# A minibinder for dihydroflavonol 4-reductase

The target was bifunctional dihydroflavonol 4-reductase/flavanone 4-reductase from Pentapetalae, possibly a single domain of it.

Target sequence: MDQKLESGKVCVTGASGFLASWLIKRLLLSGYHVTGTVRDPGNQKKLAHLWRLDGARERLRLVKADLMEEGSFDDAILGCHGVFHSASPVLKPSSDPKTEILEPAVEGTLNVLCSCKKNPSLRRVVLTSSSSAVRVLHS

Starting binder: STIIRYQLIDGKAYEIDITNDKMTYLFTLPKNERLTYEQPVALVLVDSEGNIAIIYLVDDKAYIYYYKRISEGKYELQKIKERELN

Folding the sequences together gives this model.
Amino acid sequence: MDQKLESGKVCVTGASGFLASWLIKRLLLSGYHVTGTVRDPGNQKKLAHLWRLDGARERLRLVKADLMEEGSFDDAILGCHGVFHSASPVLKPSSDPKTEILEPAVEGTLNVLCSCKKNPSLRRVVLTSSSSAVRVLHS
Amino acid sequence: STIIRYQLIDGKAYEIDITNDKMTYLFTLPKNERLTYEQPVALVLVDSEGNIAIIYLVDDKAYIYYYKRISEGKYELQKIKERELN
Repeated sequence: MDQKLESGKVCVTGASGFLASWLIKRLLLSGYHVTGTVRDPGNQKKLAHLWRLDGARERLRLVKADLMEEGSFDDAILGCHGVFHSASPVLKPSSDPKTEILEPAVEGTLNVLCSCKKNPSLRRVVLTSSSSAVRVLHS
Repeated sequence: STIIRYQLIDGKAYEIDITNDKMTYLFTLPKNERLTYEQPVALVLVDSEGNIAIIYLVDDKAYIYYYKRISEGKYELQKIKERELN
């Protein structure tokens, strides 16, 4: 992705999360139309903070998508010029954490990428998750 | 605090200690019949224990390498997964 998305349409996965909500606020202030994905669009209490954002009533759309279900992001991503993937599964303690902790995060990312490949209008995909390639170690 | 970034160069994984400006070799990915590693890695995921998943995209396919962190600087390949992105 090499072009700035001005006044375009952007998808943000996992829209109800704290970091995703901050990103949506900035995108709306910049004039973007935003499609956010959530597991339950009818949960008014959980989503109220998003609808209170400046520009949300005019340019925010919230749609249902499940990170672990292949194809569920197709509608949210269709027609978008950019996708920010911030949805992640909840990580659990595990006696074999290397694949049991990472595998749901990988599968969810691949499901979003599959939906992205179906949309030829996409110019930029940003992958952000709780299991990022950056660790902060406290000494 | 120490900030650690992970990077793949020509199939070799490195840990970059940004705070102390130090780069440490970790492991080399196994040969792959369809992937030469000259292309950039698509994504690196790390969990709270330092285990790593490395994703490469080639054409319509994803190649995923799972590594368990045994100790500082020591990793063990656990499995390789392939997935079509159709």

All structures and binding outcomes here were computed predictions, not experimental measurements.

## S1H, I4E and I55W

Binder Ser1 hydrogen-bonded to target His138, Ile4 paired with the Arg135 backbone and touched Leu137, and Ile55 rested on Val106. In simulations, the mutant was predicted to bind far less favorably than the starting design, which remained the current lead. No reliable pose emerged. Charge beside Leu137 or bulk against Val106 may have been responsible.

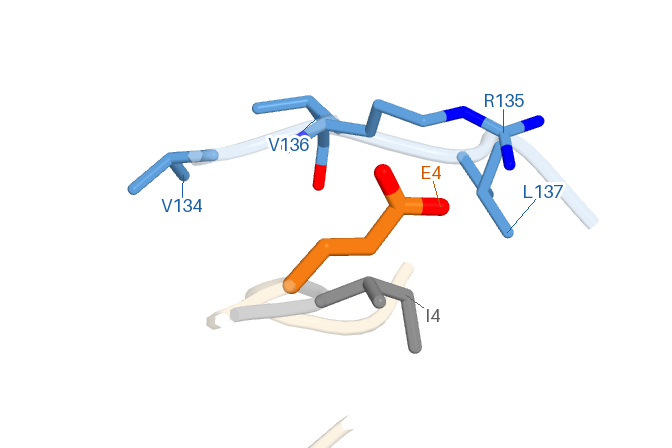
I4E laid onto the earlier pose near target Arg135 and Leu137, with the old side chain gray, the new one orange and target residues blue. Here and below, any dashes link polar atoms that lie close in one sampled model; the text follows the consensus of the predictions, so the two can differ.

## N51Y, A62L and R83Y

Binder Asn51 lay against target Lys98, and Ala62 grazed Leu110. Arg83 formed salt bridges with Glu70 and Glu107, hydrogen-bonded to Asn111 and touched Leu110. This mutant was a much weaker predicted binder than the current lead. Its placement was uncertain, but tyrosine could not have supplied arginine's positive charge.

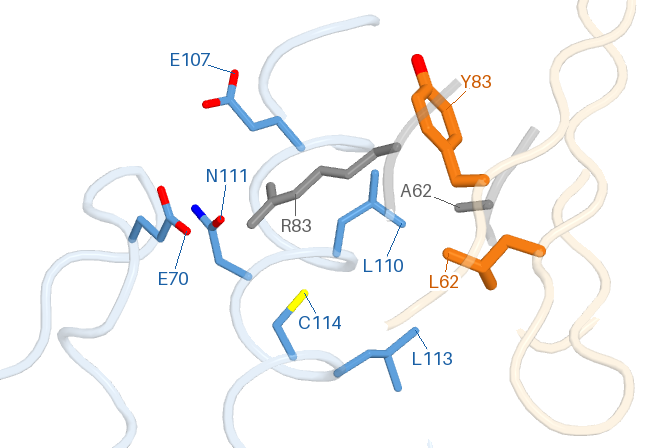
R83Y and A62L near target Glu70, Glu107, Leu110 and Asn111.

## L43V, L45N and N51L

On the binder's fourth strand, Leu43 contacted target Leu127, while Leu45 covered Ala105 and Val106. Asn51 adjoined Lys98. According to the prediction, these substitutions made the binder worse at holding the target.

The pose shifted. Leu51 reached Pro97 and Lys98, but Val43 only brushed Ser129 and Asn45 only brushed Leu102, while the binder's N-terminus lost hydrogen bonds. Shortening one leucine and making the other polar probably weakened the hydrophobic contact.

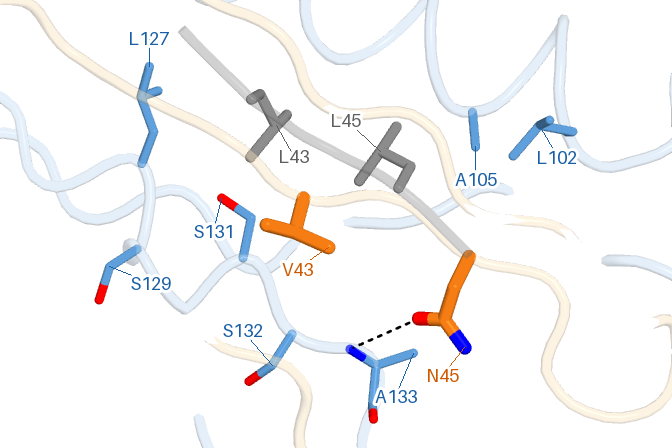
L45N and L43V near target Leu102, Ala105, Leu127 and Ser129.

## Y6S, K79Y and R83M

Binder Tyr6 paired with the backbone of target Ala133 and leaned on Arg135, to which it also hydrogen-bonded. Lys79 formed a salt bridge with Glu103, and Arg83 with Glu70 and Glu107. Were the binder to adopt these substitutions, the expected result would be a large loss of binding. No dependable complex was found, perhaps because positive charges facing an acidic surface had been removed.

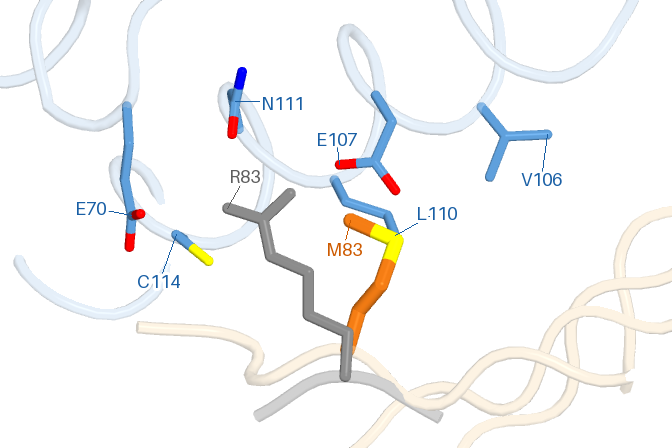
R83M laid onto the earlier pose near target Glu70, Glu107 and Asn111.

## I64L, Y67E and R83H

Binder Ile64 sat against target Val106 and Leu110, Tyr67 had no lasting contact, and Arg83 bridged the glutamates. With these substitutions, the modelled binder appeared to bind far less tightly. The pose was unresolved. Histidine, shorter and mostly uncharged, was probably a poor stand-in for arginine.

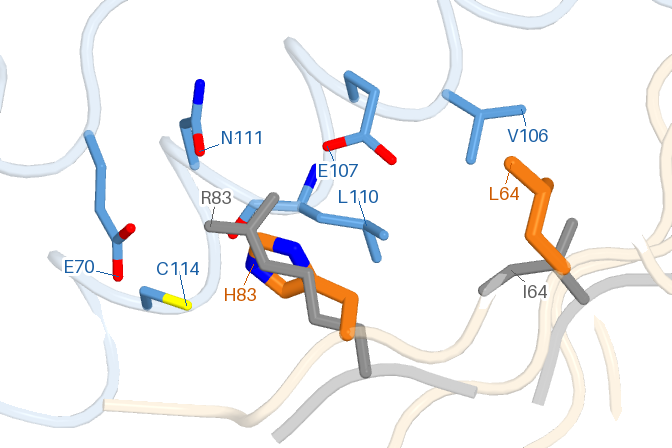
R83H and I64L laid onto the earlier pose near target Glu70, Val106, Glu107 and Leu110.

## N51Q, D60L and I64F

Binder Asn51 touched target Lys98, loop residue Asp60 formed a salt bridge with Lys117, and Ile64 met Val106 and Leu110. The prediction marked this mutant a loser by a wide margin. It gave no trustworthy pose. Leucine removed the charge pairing, and phenylalanine may have crowded the target helix.

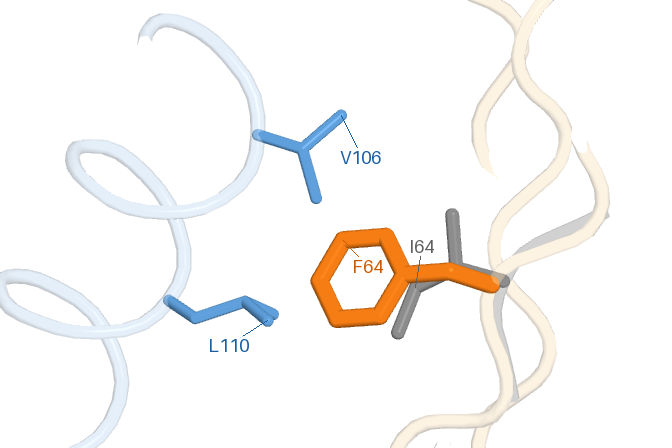
I64F laid onto the earlier pose beside target Val106 and Leu110.

## L43V, V58K and L85P

Binder Leu43 contacted target Leu127, Val58 had no steady partner, and Leu85 lay against Cys114 and Lys117. In simulations of the complex, the mutant's computed binding was much less favorable than that of the current lead. Without a credible pose the cause stayed open, although valine and proline both offered less nonpolar reach than leucine.

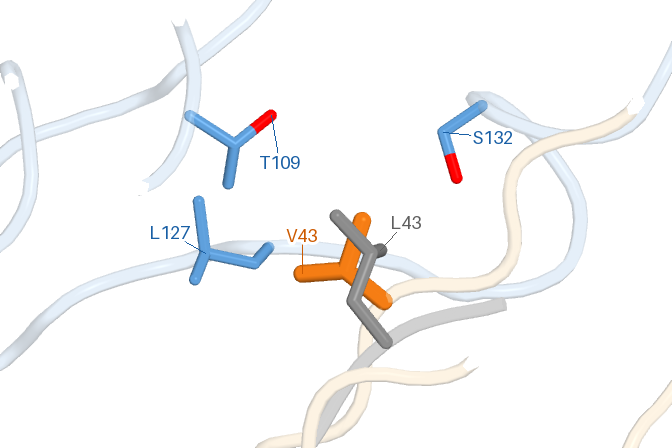
L43V near target Thr109, Leu127 and Ser132.

## V41P, I64T and Y66W

Binder Val41 occupied a loop without stable target contact. On the sixth strand, Ile64 touched target Val106 and Leu110, and Tyr66 touched Glu103 and Val106. This mutant was a stronger predicted binder and became the current lead, carrying all three substitutions forward.

Trp66 kept tyrosine's partners and added Leu102, which binder Leu45 now also reached. Thr64 only skimmed Val106 and Leu110, and Pro41 skimmed Ser130 and Ser131. Salt bridges from binder Lys79 to Glu103 and Lys81 to Glu107 disappeared. The broader indole ring plausibly covered the helix better, perhaps accommodated by the smaller threonine, but no substitution was tested alone.

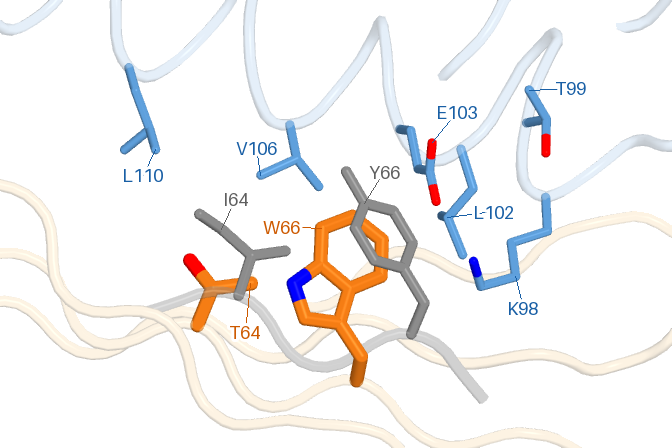
Y66W and I64T near target Leu102, Glu103, Val106 and Leu110.

## V44F, A62I and W66Y

Binder Val44 paired with the backbone of target Ser130 and lay along Ser131 to Ala133. Ala62 grazed Leu110, and Trp66 spanned Leu102, Glu103 and Val106. According to the prediction, the mutant was far worse at holding the target. No convincing pose remained. Added bulk at positions 44 and 62 may have compounded the loss of the indole.

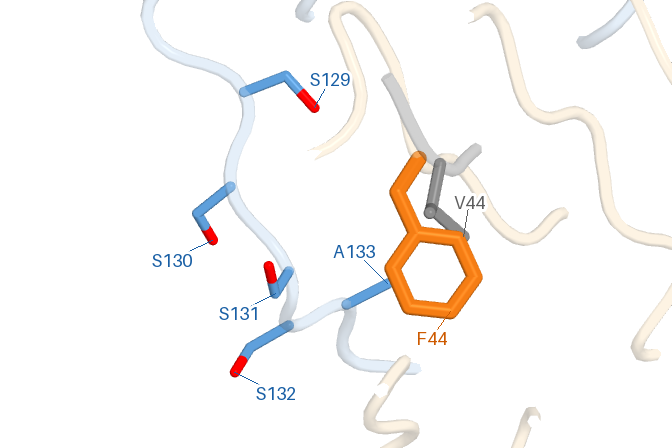
V44F beside target Ser129 through Ala133.

## L43Y, E49D and A53L

Binder Leu43 now touched target Ala87 and Thr109 and paired with the Ser130 backbone. Glu49 rested on Pro97, and Ala53 on Leu102. Adopting these substitutions would, by prediction, bring a large loss of binding. The complex was poorly defined, possibly because tyrosine and leucine overfilled close-fitting sites.

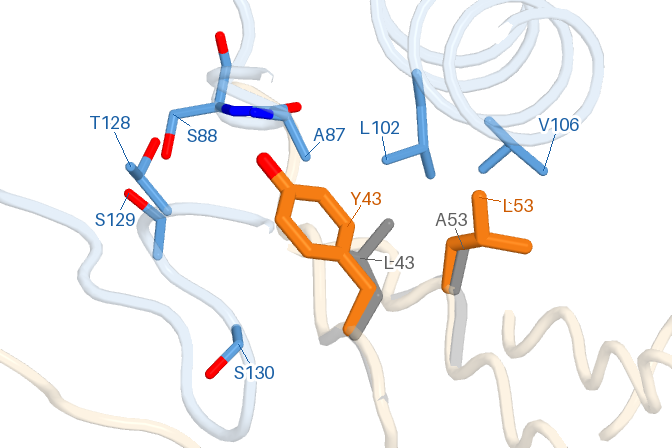
L43Y and A53L laid onto the earlier pose near target Ala87, Leu102 and Ser130.

## L43G, S48K and R83E

Binder Leu43 lay against target Ala87 and Thr109, Ser48 made a backbone hydrogen bond with Arg135, and Arg83 retained Glu70, Leu110 and Asn111. With these substitutions, the modelled binder appeared to bind much less tightly. No pose was reliable. Glycine removed a hydrophobic side chain, and both new charges risked repulsion, Lys48 from Arg135 and Glu83 from Glu70.

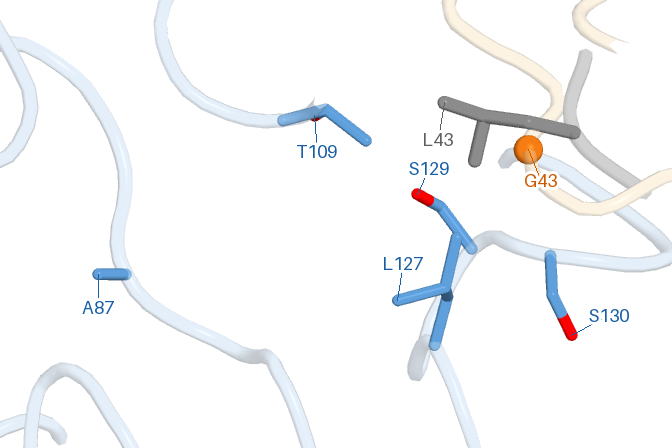
L43G near target Ala87, Thr109 and Leu127.

## G50N, D60Y and W66H

Binder Gly50 lightly touched target Arg135, Asp60 paired with Lys117, and Trp66 covered Leu102, Glu103 and Val106. The prediction rated this mutant a heavy loser for binding.

His66 kept only Glu103, Tyr60 touched Lys117 without a salt bridge, and Asn50 brushed Ala133 and Arg135. N-terminal backbone pairing also loosened. Reduced helix coverage and the missing charge pair were plausible causes.

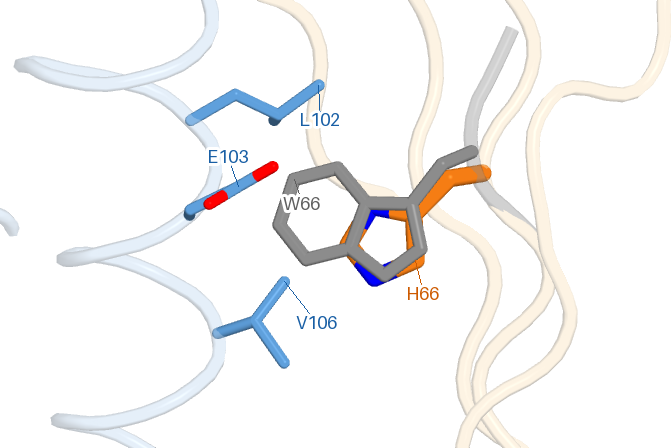
W66H beside target Leu102, Glu103 and Val106.

## S1P, G50D and I52V

Binder Ser1 hydrogen-bonded to target His138, while Gly50 and Ile52 made glancing contact with Arg135 and Leu102, respectively. In simulations, the mutant was predicted to bind less favorably than the current lead.

Asp50 gained a salt bridge with Arg135, and Val52 still grazed Leu102. However, Pro1 lost His138, and binder Tyr6 lost its backbone pairing with Ala133 and its packing against Arg135. The new charge pair apparently did not offset these losses.

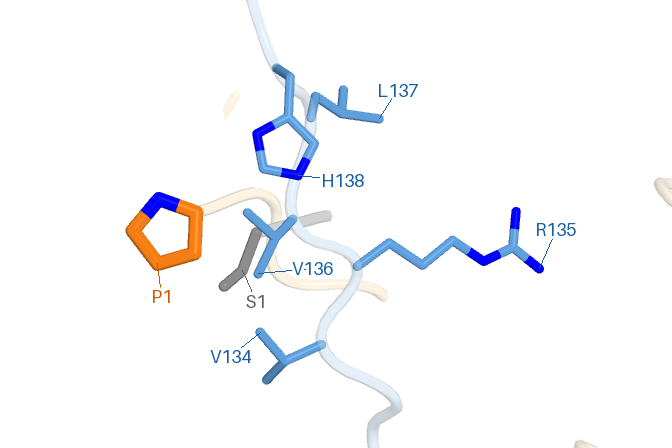
S1P near target Arg135, Leu137 and His138.

## E15R, R34K and E38K

Binder Glu15, in the second strand, and loop residues Arg34 and Glu38 had no persistent target contacts. This mutant was a stronger predicted binder and, with all three substitutions, became the current lead.

The new side chains also stayed off the target. Elsewhere, binder Leu43 regained Leu127, Val44 made a backbone hydrogen bond with Ser129, and Lys79 recovered Glu103, while Thr2 and Ile4 lost their backbone pairing. Direct contacts did not explain the gain, though a more positive binder may have suited the target's glutamates.

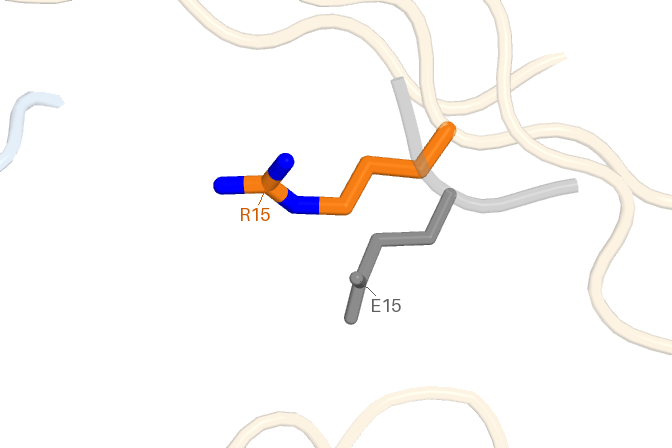
E15R, with no target residue close enough to be drawn.

## A42E, A53F and L85I

Binder Ala42 grazed target Leu127, Ala53 sat against Leu102, and Leu85 touched Cys114. According to the prediction, these substitutions made the binder much worse at holding the target. Its position was indeterminate. Phenylalanine, like leucine earlier, may have been too large for position 53, and Glu42 put charge near a nonpolar residue.

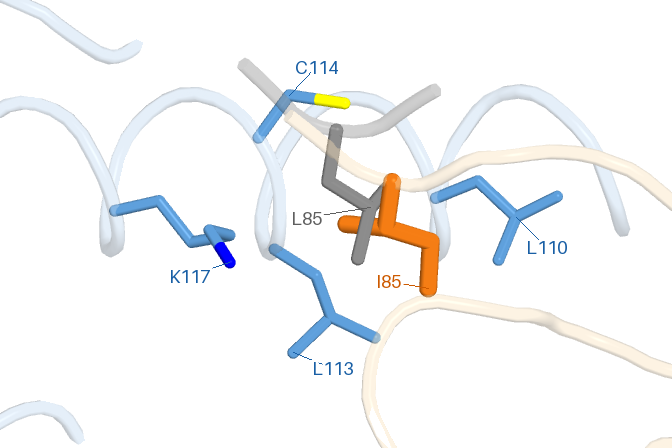
L85I near target Leu110, Leu113, Cys114 and Lys117.

## T2N, L43M and E49D

Binder Thr2 brushed target Arg135 and Val136, Leu43 contacted Thr109, Leu127 and Thr128, and Glu49 touched Pro97. Were the binder to take on these substitutions, predicted binding would be essentially unchanged, so they were not kept.

Met43 preserved leucine's partners and added Ala87 and Ser129, suggesting that a flexible nonpolar chain fitted. Asp49 retained Pro97, Asn2 had no steady contact, and binder Lys79 lost its salt bridge to Glu103.

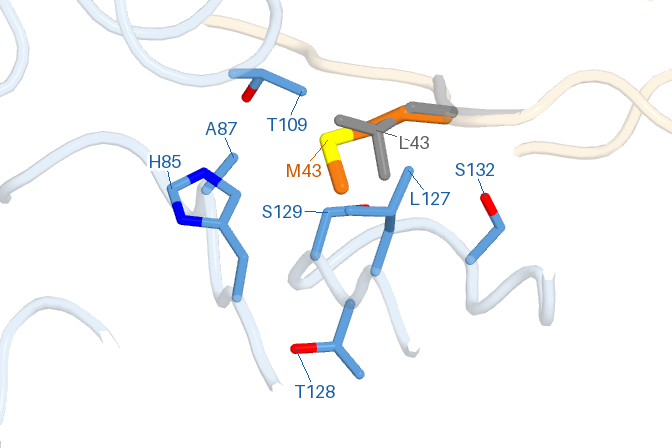
L43M near target Ala87, Thr109, Leu127, Thr128 and Ser129.

## The final design

The best design combined E15R, R34K, E38K, V41P, I64T and Y66W. It was predicted to bind far better than the starting design, with a confidently modelled interface.

Final sequence: STIIRYQLIDGKAYRIDITNDKMTYLFTLPKNEKLTYKQPPALVLVDSEGNIAIIYLVDDKAYTYWYKRISEGKYELQKIKERELN

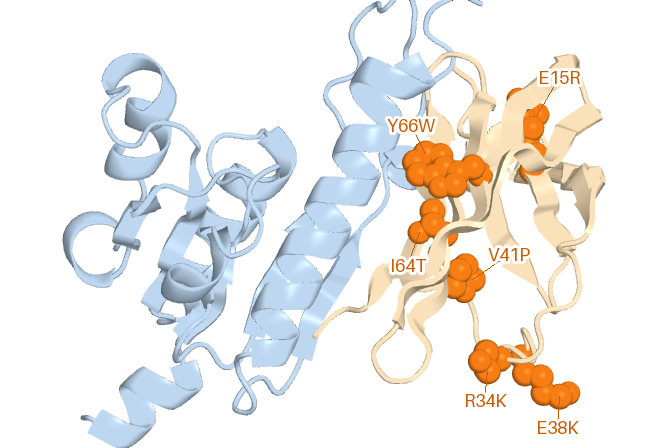
The final complex, with the target pale blue, the binder pale orange and side chains that differ from the start as orange spheres.

## What the target asks of a binder

The predictions favored nonpolar coverage of the target's helical face from Leu102 to Cys114, supplied by binder Leu45, Ala53, Ile55, Leu57, Trp66 and Leu85. Leucine or methionine suited position 43, beside target Thr109 and Leu127. Around this core, they favored Arg83 facing target Glu70 and Asn111, and Asp60 facing Lys117. N-terminal pairing and the salt bridges to Glu107 appeared dispensable.

The models argued against replacing Arg83 or Asp60, shrinking Trp66, making Leu45 polar, enlarging Ala53 or Ala62, and putting a short or aromatic residue at position 43. Because substitutions always came in groups, each of these preferences remained an inference.